Nanobody variants against a ChrR-like cupin domain-containing protein

Target, a ChrR-like cupin domain-containing protein from Pseudomonadota: MMLARQEERAWTDSGITGVQICPTWNGNDGDGGYLARFQAGARFPTHSHHGWEQIFVIAGAIRFNDVEMRAGDVLQVQGSDAHEACALEETLLFVAHHGGIEMLE

Starting nanobody (both chains numbered sequentially): QVQLQESGGGLVQAGGSLRLSCAASGYTSSIVYMAWYRQAPGKEREFVAAIIFDRMIFYADSVKGRFTISRDNAKNTVYLQMNSLKPEDTAVYYCAAVSLRGGRALQYWGQGTQVTVSS

Computed backbone of the complex, before any changes:
Amino acid sequence: MMLARQEERAWTDSGITGVQICPTWNGNDGDGGYLARFQAGARFPTHSHHGWEQIFVIAGAIRFNDVEMRAGDVLQVQGSDAHEACALEETLLFVAHHGGIEMLE
Amino acid sequence: QVQLQESGGGLVQAGGSLRLSCAASGYTSSIVYMAWYRQAPGKEREFVAAIIFDRMIFYADSVKGRFTISRDNAKNTVYLQMNSLKPEDTAVYYCAAVSLRGGRALQYWGQGTQVTVSS
């Protein structure tokens, strides 16, 4: 079991302006979980997936392609689905994932 | 503890190539983030490239299309292939890593390797 306490978060650069990540757990075969925080207007470029990811909006609002998500919403993404994401306001996400992604931009 | 050791720096003419390596040793099974940063004389350290969870690769705009980051998990080593080098790429290049230990994210840095690109 791995416990990531809220007060012990460490935010690192993602290489994307306005987007930072905090890893929370790591497993085998590209499994893991991380928190992501977006400044308002920050954009994660278009990418596709080799596995899946599940995205939970903890706070704020963010658009995946044409789909707006708000706090409490959950999105499941499967391999060939490609998307970008753009924060509509300051946003906190949790992402659980399996496998890798491929940047299309 | 995690220790990071960079190698592969040196002097190269503009337009040339170098390949940097960063070998991680110690408690390496929990490393989830490896990155390259650089610092030119009189400037702040800046982000160059990162590989995160072996699935997300990012580059600074100034190096896109010229530099490639990759990781060999079996050897706990990250590489930076630097092509089409410019004098502006002259800097000390640092390897960075983040590991997860008991739910804590811990950051580590190497000592750096000098890259000098002559015109």
């Amino acid at each position: 079991m791995m416990l990531a306490r809220q007060e012990e978060r460490a935010w690192t650069d993602s290489g994307i302006t306005g987007v930072q990540i905090c890893p929370t757990w790591n497993g085998n075969d590209g499994d893991g979980g991380y928190l992501a925080r977006f400044q308002a207007g920050a954009r994660f470029p278009t990418h596709s997936h080799h596995g899946w990811e599940q995205i939970f909006v903890i706070a704020g609002a963010i658009r995946f392609n044409d789909v707006e998500m708000r706090a409490g919403d959950v999105l499941q993404v499967q391999g060939s689905d490609a998307h970008e994401a753009c924060a509509l306001e300051e946003t906190l996400l949790f992402v659980a994932h399996h496998g890798g992604i491929e940047m299309l931009e | 503890q995690v220790q990071l050791q960079e190698s592969g720096g040196g002097l190269v003419q503009a337009g040339g190539s170098l390949r940097l390596s960063c070998a991680a040793s110690g408690y390496t099974s929990s490393i989830v983030y490896m990155a390259w940063y650089r610092q030119a004389p009189g400037k702040e350290r800046e982000f160059v490239a990162a590989i995160i969870f072996d699935r997300m690769i990012f580059y600074a705009d100034s190096v896109k299309g010229r530099f490639t980051i990759s990781r060999d998990n079996a050897k706990n080593t990250v590489y930076l292939q630097m092509n089409s080098l410019k004098p502006e790429d002259t800097a000390v290049y640092y390897c960075a890593a983040v590991s997860l230990r008991g739910g804590r994210a811990l950051q580590y840095w190497g000592q750096g390797t000098q890259v000098t690109v002559s015109s």

Every structure and outcome here was computed rather than measured.

1. The predicted affinity of A105P came out ahead of the starting design's. In CDR3, the alanine had only grazed target A10, whereas proline rested against both R9 and A10. Its ring adds nonpolar surface and restricts the backbone, either of which may have helped. This mutant became the baseline.

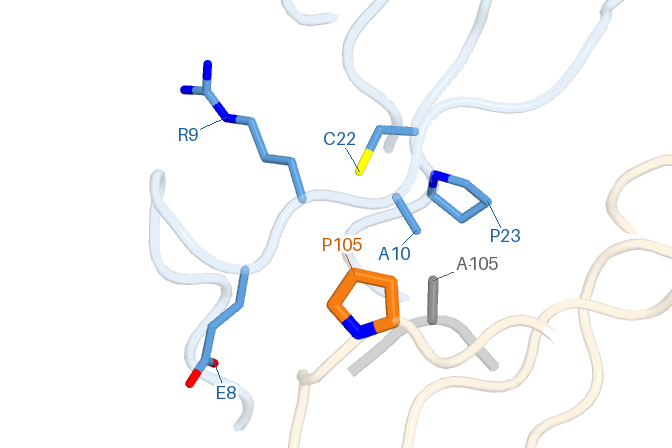
A105P near target R9 and A10, with the old side chain gray, the new one orange and target residues blue. These views use one predicted model apiece and draw its polar contacts as dashes; only those that persist from model to model count as bonds in the text.

2. Mutant Q107I preserved predicted binding. This CDR3 position traded a glancing touch on target T12 for packing against A10. One small contact apparently substituted for another, and the baseline kept Q107.

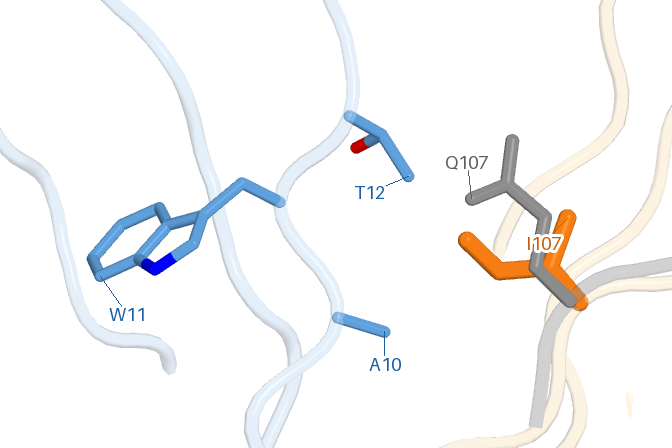
Q107I beside target A10, W11 and T12.

3. Swapping in Y33H+G102D gave a weaker predicted binder. In CDR1, tyrosine had leaned on target T12 and hydrogen-bonded to the D13 backbone; the shorter histidine lay against P23 instead. CDR3 position 102 only skimmed target M2 and L3 either way. The lost hydrogen bond was a plausible cost, but neither edit was isolated, and both were dropped.

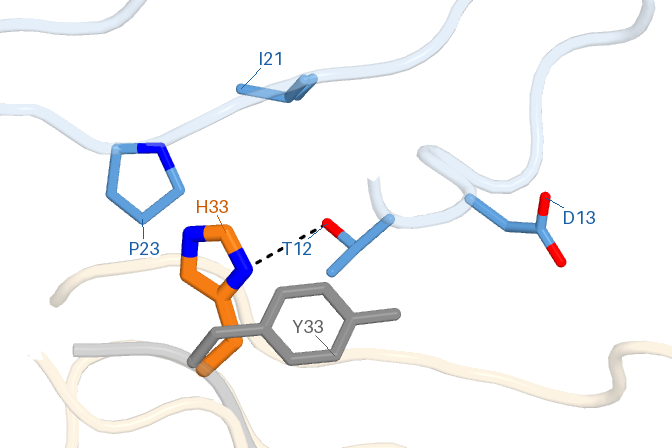
Y33H with target T12, D13, I21 and P23.

4. All told, F58Y+G103E was predicted to bind far more weakly than the baseline. CDR2's F58 had nestled against target S14, I16 and F44, while CDR3's G103 had brushed M2, L3, A4 and T24. The mutant could not be placed reliably, so contacts could not show whether the added hydroxyl or the bulkier, charged glutamate was responsible.

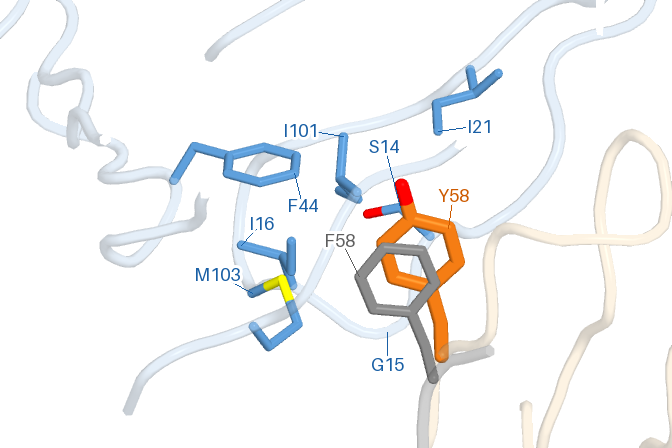
F58Y among target S14, I16 and F44.

5. Against the target, L100R performed better than the baseline in the predictions. Leucine in CDR3 had covered target M2, P23, T24 and W25; arginine kept the T24 contact and hydrogen-bonded to the P23 backbone. Arginine's donors suit backbone carbonyls, which may explain the gain. However, the pose also shifted: binder V32 gained a backbone hydrogen bond to target N26, while binder F53 drew away from target P23 and N26. L100R joined the baseline.

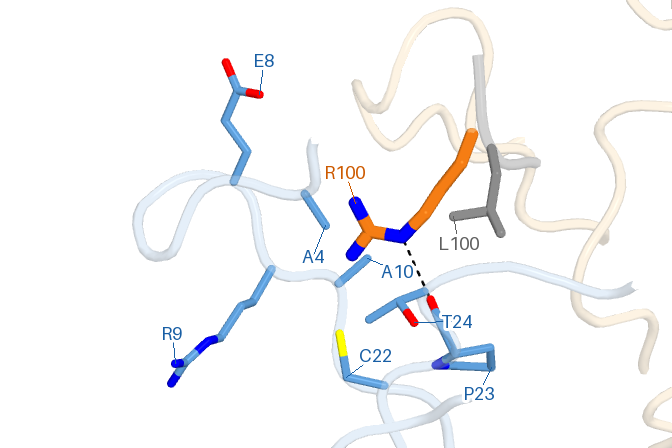
L100R near target C22, P23 and T24.

6. With F58H+P105K engineered in, the nanobody was modelled as a far looser partner. The CDR2 phenylalanine had contacted target S14, I16, I21 and F44, and the CDR3 proline had met E8 and A10. Both edits made nonpolar side chains polar, but without a trustworthy pose their effects could not be traced. Neither was kept.

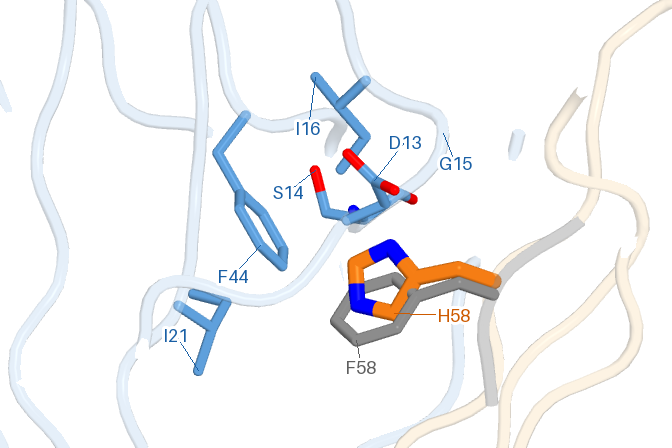
F58H, laid onto the baseline pose, near target I16, I21 and F44.

7. The computed affinity of F53R came out far behind the baseline's. This CDR2 phenylalanine had been making only faint contact with target N26, yet the arginine mutant had no dependable placement. So small a contact did not explain so large a drop, and the baseline stood.

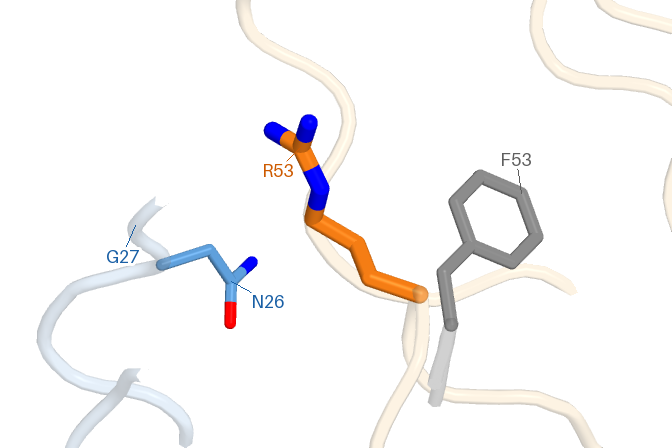
F53R beside target N26 and G27.

8. Mutant I31L+R55G showed greatly diminished predicted binding. I31 in CDR1 had merely grazed target N26. R55 in CDR2 had formed a salt bridge with target E53, lain against H97, and hydrogen-bonded to Y34 and the backbones of G99 and I101. No reliable complex emerged. Removing arginine's side chain seemed the likelier cause, although the paired edits left that unproven.

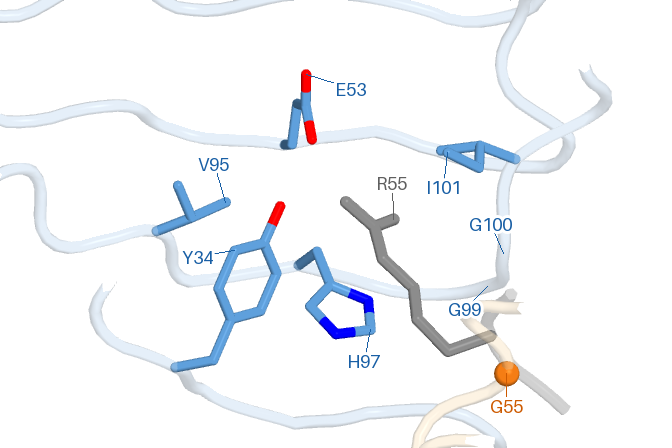
R55G with target Y34, E53, H97, G99 and I101.

9. Swapping in F53R+F58T produced a stronger predicted binder. In CDR2, R53 turned a faint touch on target N26 into packing and hydrogen-bonded to the G27 backbone. T58 gave up phenylalanine's contacts with target I16, I21 and F44, instead sitting against S14 and G15 and hydrogen-bonding to the S14 backbone. Binder I52 also regained target I21. Since F53R alone had fared badly, the smaller threonine may have let the loop settle where arginine could be useful. F58T was never tried alone, and the pair entered the baseline together.

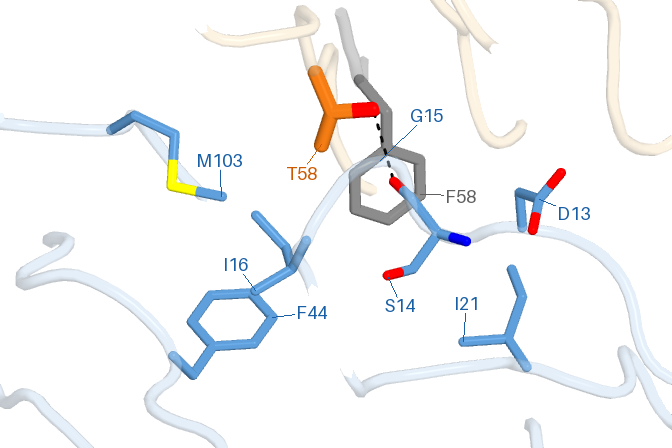
F58T near target S14, G15, I16 and F44.

10. Overall, R55F bound far more weakly than the baseline in the modelling. Phenylalanine in CDR2 still lay against target Y34 and H97 and retained the backbone-to-backbone hydrogen bond with I101. It lost the salt bridge to target E53 and the hydrogen bond to Y34, suggesting that this site needed charge and hydrogen-bond donors as well as bulk.

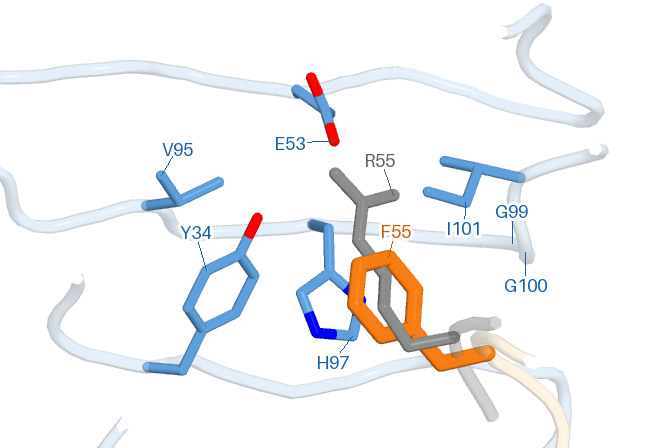
R55F among target Y34, E53, H97 and I101.

11. Against the target, D54N was predicted to perform worse than the baseline. The CDR2 asparagine kept aspartate's contact with target G30 and added hydrogen bonds to the G27 and D31 backbones. Meanwhile, binder R53 lost its own bond to target G27. The neighbors may have competed for that backbone, so the extra bonds brought no net benefit.

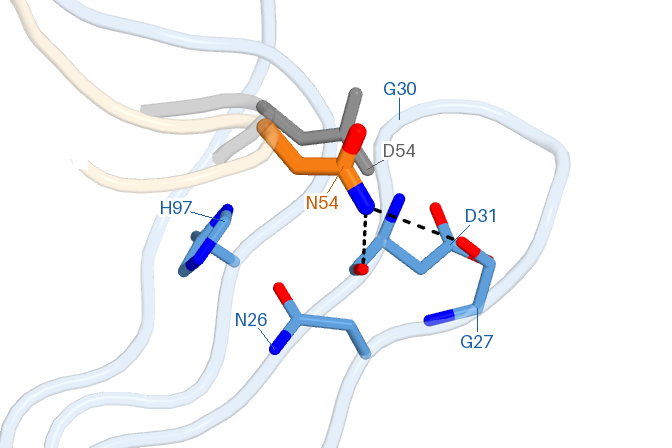
D54N beside target G27, G30 and D31.

12. Once R53P was built in, the nanobody became a far looser predicted partner. Proline lost the hydrogen bond to target G27 and scarcely reached N26. Elsewhere in CDR2, D54 and T58 lost contact with target G30 and G15, respectively. Proline cannot donate a hydrogen bond, and its rigidity may also have distorted this loop.

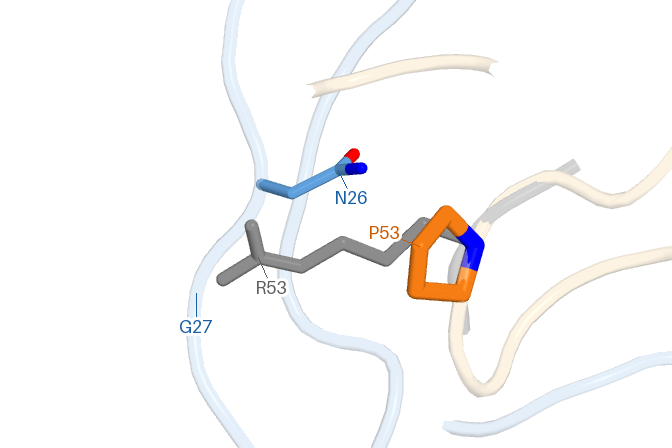
R53P next to target N26 and G27.

13. The predicted affinity of Y33R+R100Q fell far behind the baseline's. Y33 in CDR1 had engaged target T12 and D13, while R100 in CDR3 had hydrogen-bonded to the backbones of target P23 and T24. Two backbone-binding side chains changed at once, and the mutant's placement was too uncertain to apportion the loss.

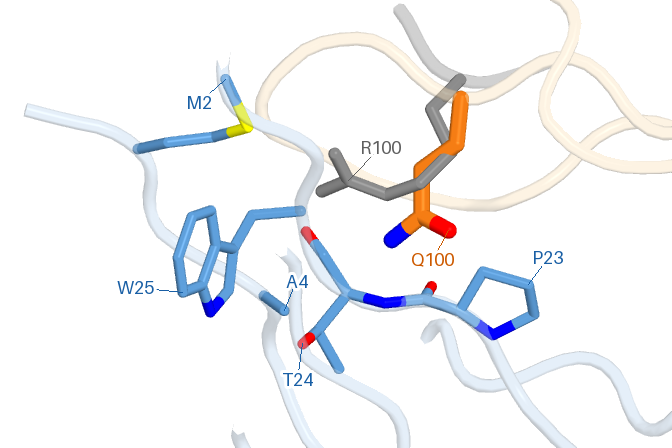
R100Q, laid onto the baseline pose, near target P23, T24 and W25.

14. Mutant P105H had diminished computed binding. The CDR3 histidine retained proline's contact with target A10, reached C22 and hydrogen-bonded to the P23 backbone. However, binder R100 stopped packing against target P23, and binder R53 lost its bond to target G27. Those changes, or the loss of proline's rigidity, may have outweighed the gains, and P105 stayed.

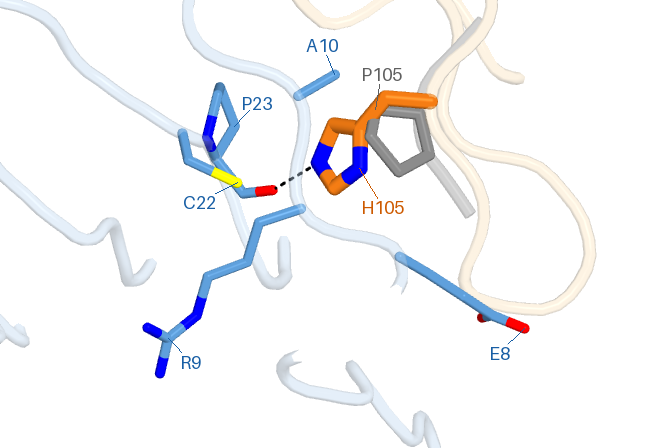
P105H with target A10, C22 and P23.

15. Swapping in D54H left a weaker predicted binder than the baseline. Histidine in CDR2 rested against target N28 as well as G30 and hydrogen-bonded to the G27 backbone. As with asparagine, binder R53 lost its bond there, again suggesting competition. Both edits also removed a negative charge, which could have mattered too.

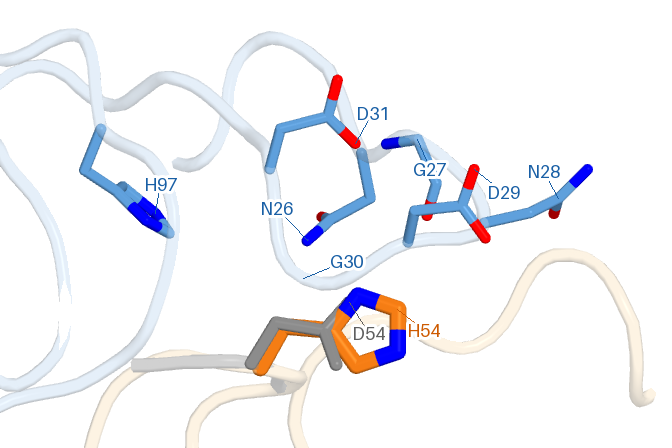
D54H near target G27, N28 and G30.

16. All told, Y33R+G103Y was expected to bind far more weakly than the baseline. CDR1 lost the tyrosine that had held target T12 and D13, while CDR3 gained a large ring where glycine had skimmed target L3 and A4. Lost contacts and crowding were both plausible, but there was no credible pose to distinguish them.

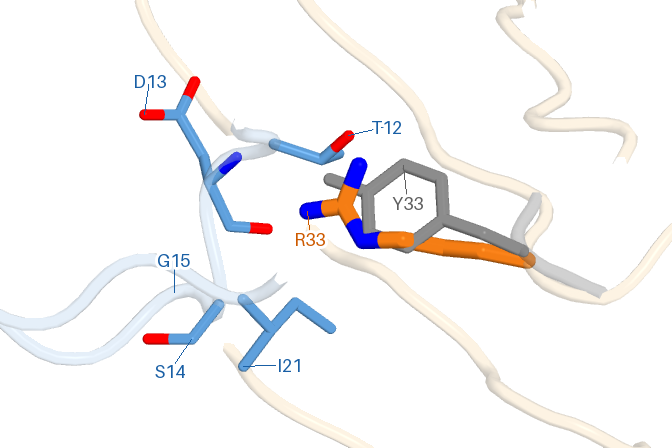
Y33R, laid onto the baseline pose, beside target T12 and D13.

The best design carried F53R+F58T+L100R+A105P and ranked far above the start in predicted binding, with a confidently modelled interface.

Its sequence: QVQLQESGGGLVQAGGSLRLSCAASGYTSSIVYMAWYRQAPGKEREFVAAIIRDRMITYADSVKGRFTISRDNAKNTVYLQMNSLKPEDTAVYYCAAVSRRGGRPLQYWGQGTQVTVSS

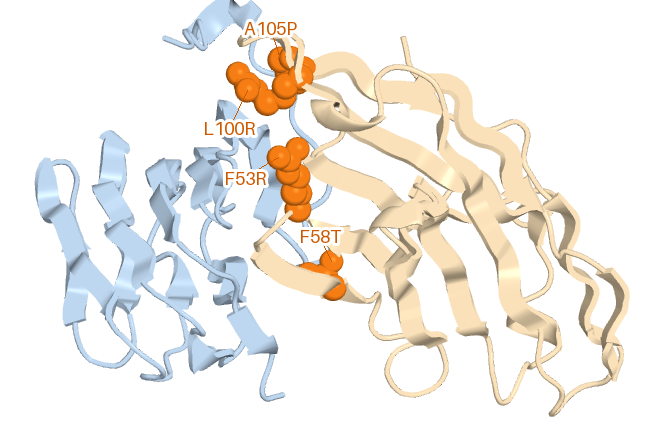
The final complex, with the target pale blue, the binder pale orange and side chains that differ from the start as orange spheres.

The predictions favored a binder that hydrogen-bonded to the target's backbone at several separate sites: Y33 to target D13, R53 to G27, T58 to S14, and R100 to P23 and T24. Arginine at binder position 53 was favored only alongside the small, polar T58. Position 55 called for arginine, which paired with target E53 and Y34 as an aromatic ring could not, and position 105 did best with proline against target A10. Binder Y37, F47, I52 and M56 supplied further contacts but were never varied.

The predictions disfavored removing the charge at binder position 55, proline at 53, histidine at 105, and replacing D54 with donors that could compete for target G27. Every mutant that replaced binder Y33 or G103 also lost ground, though always with a second edit present.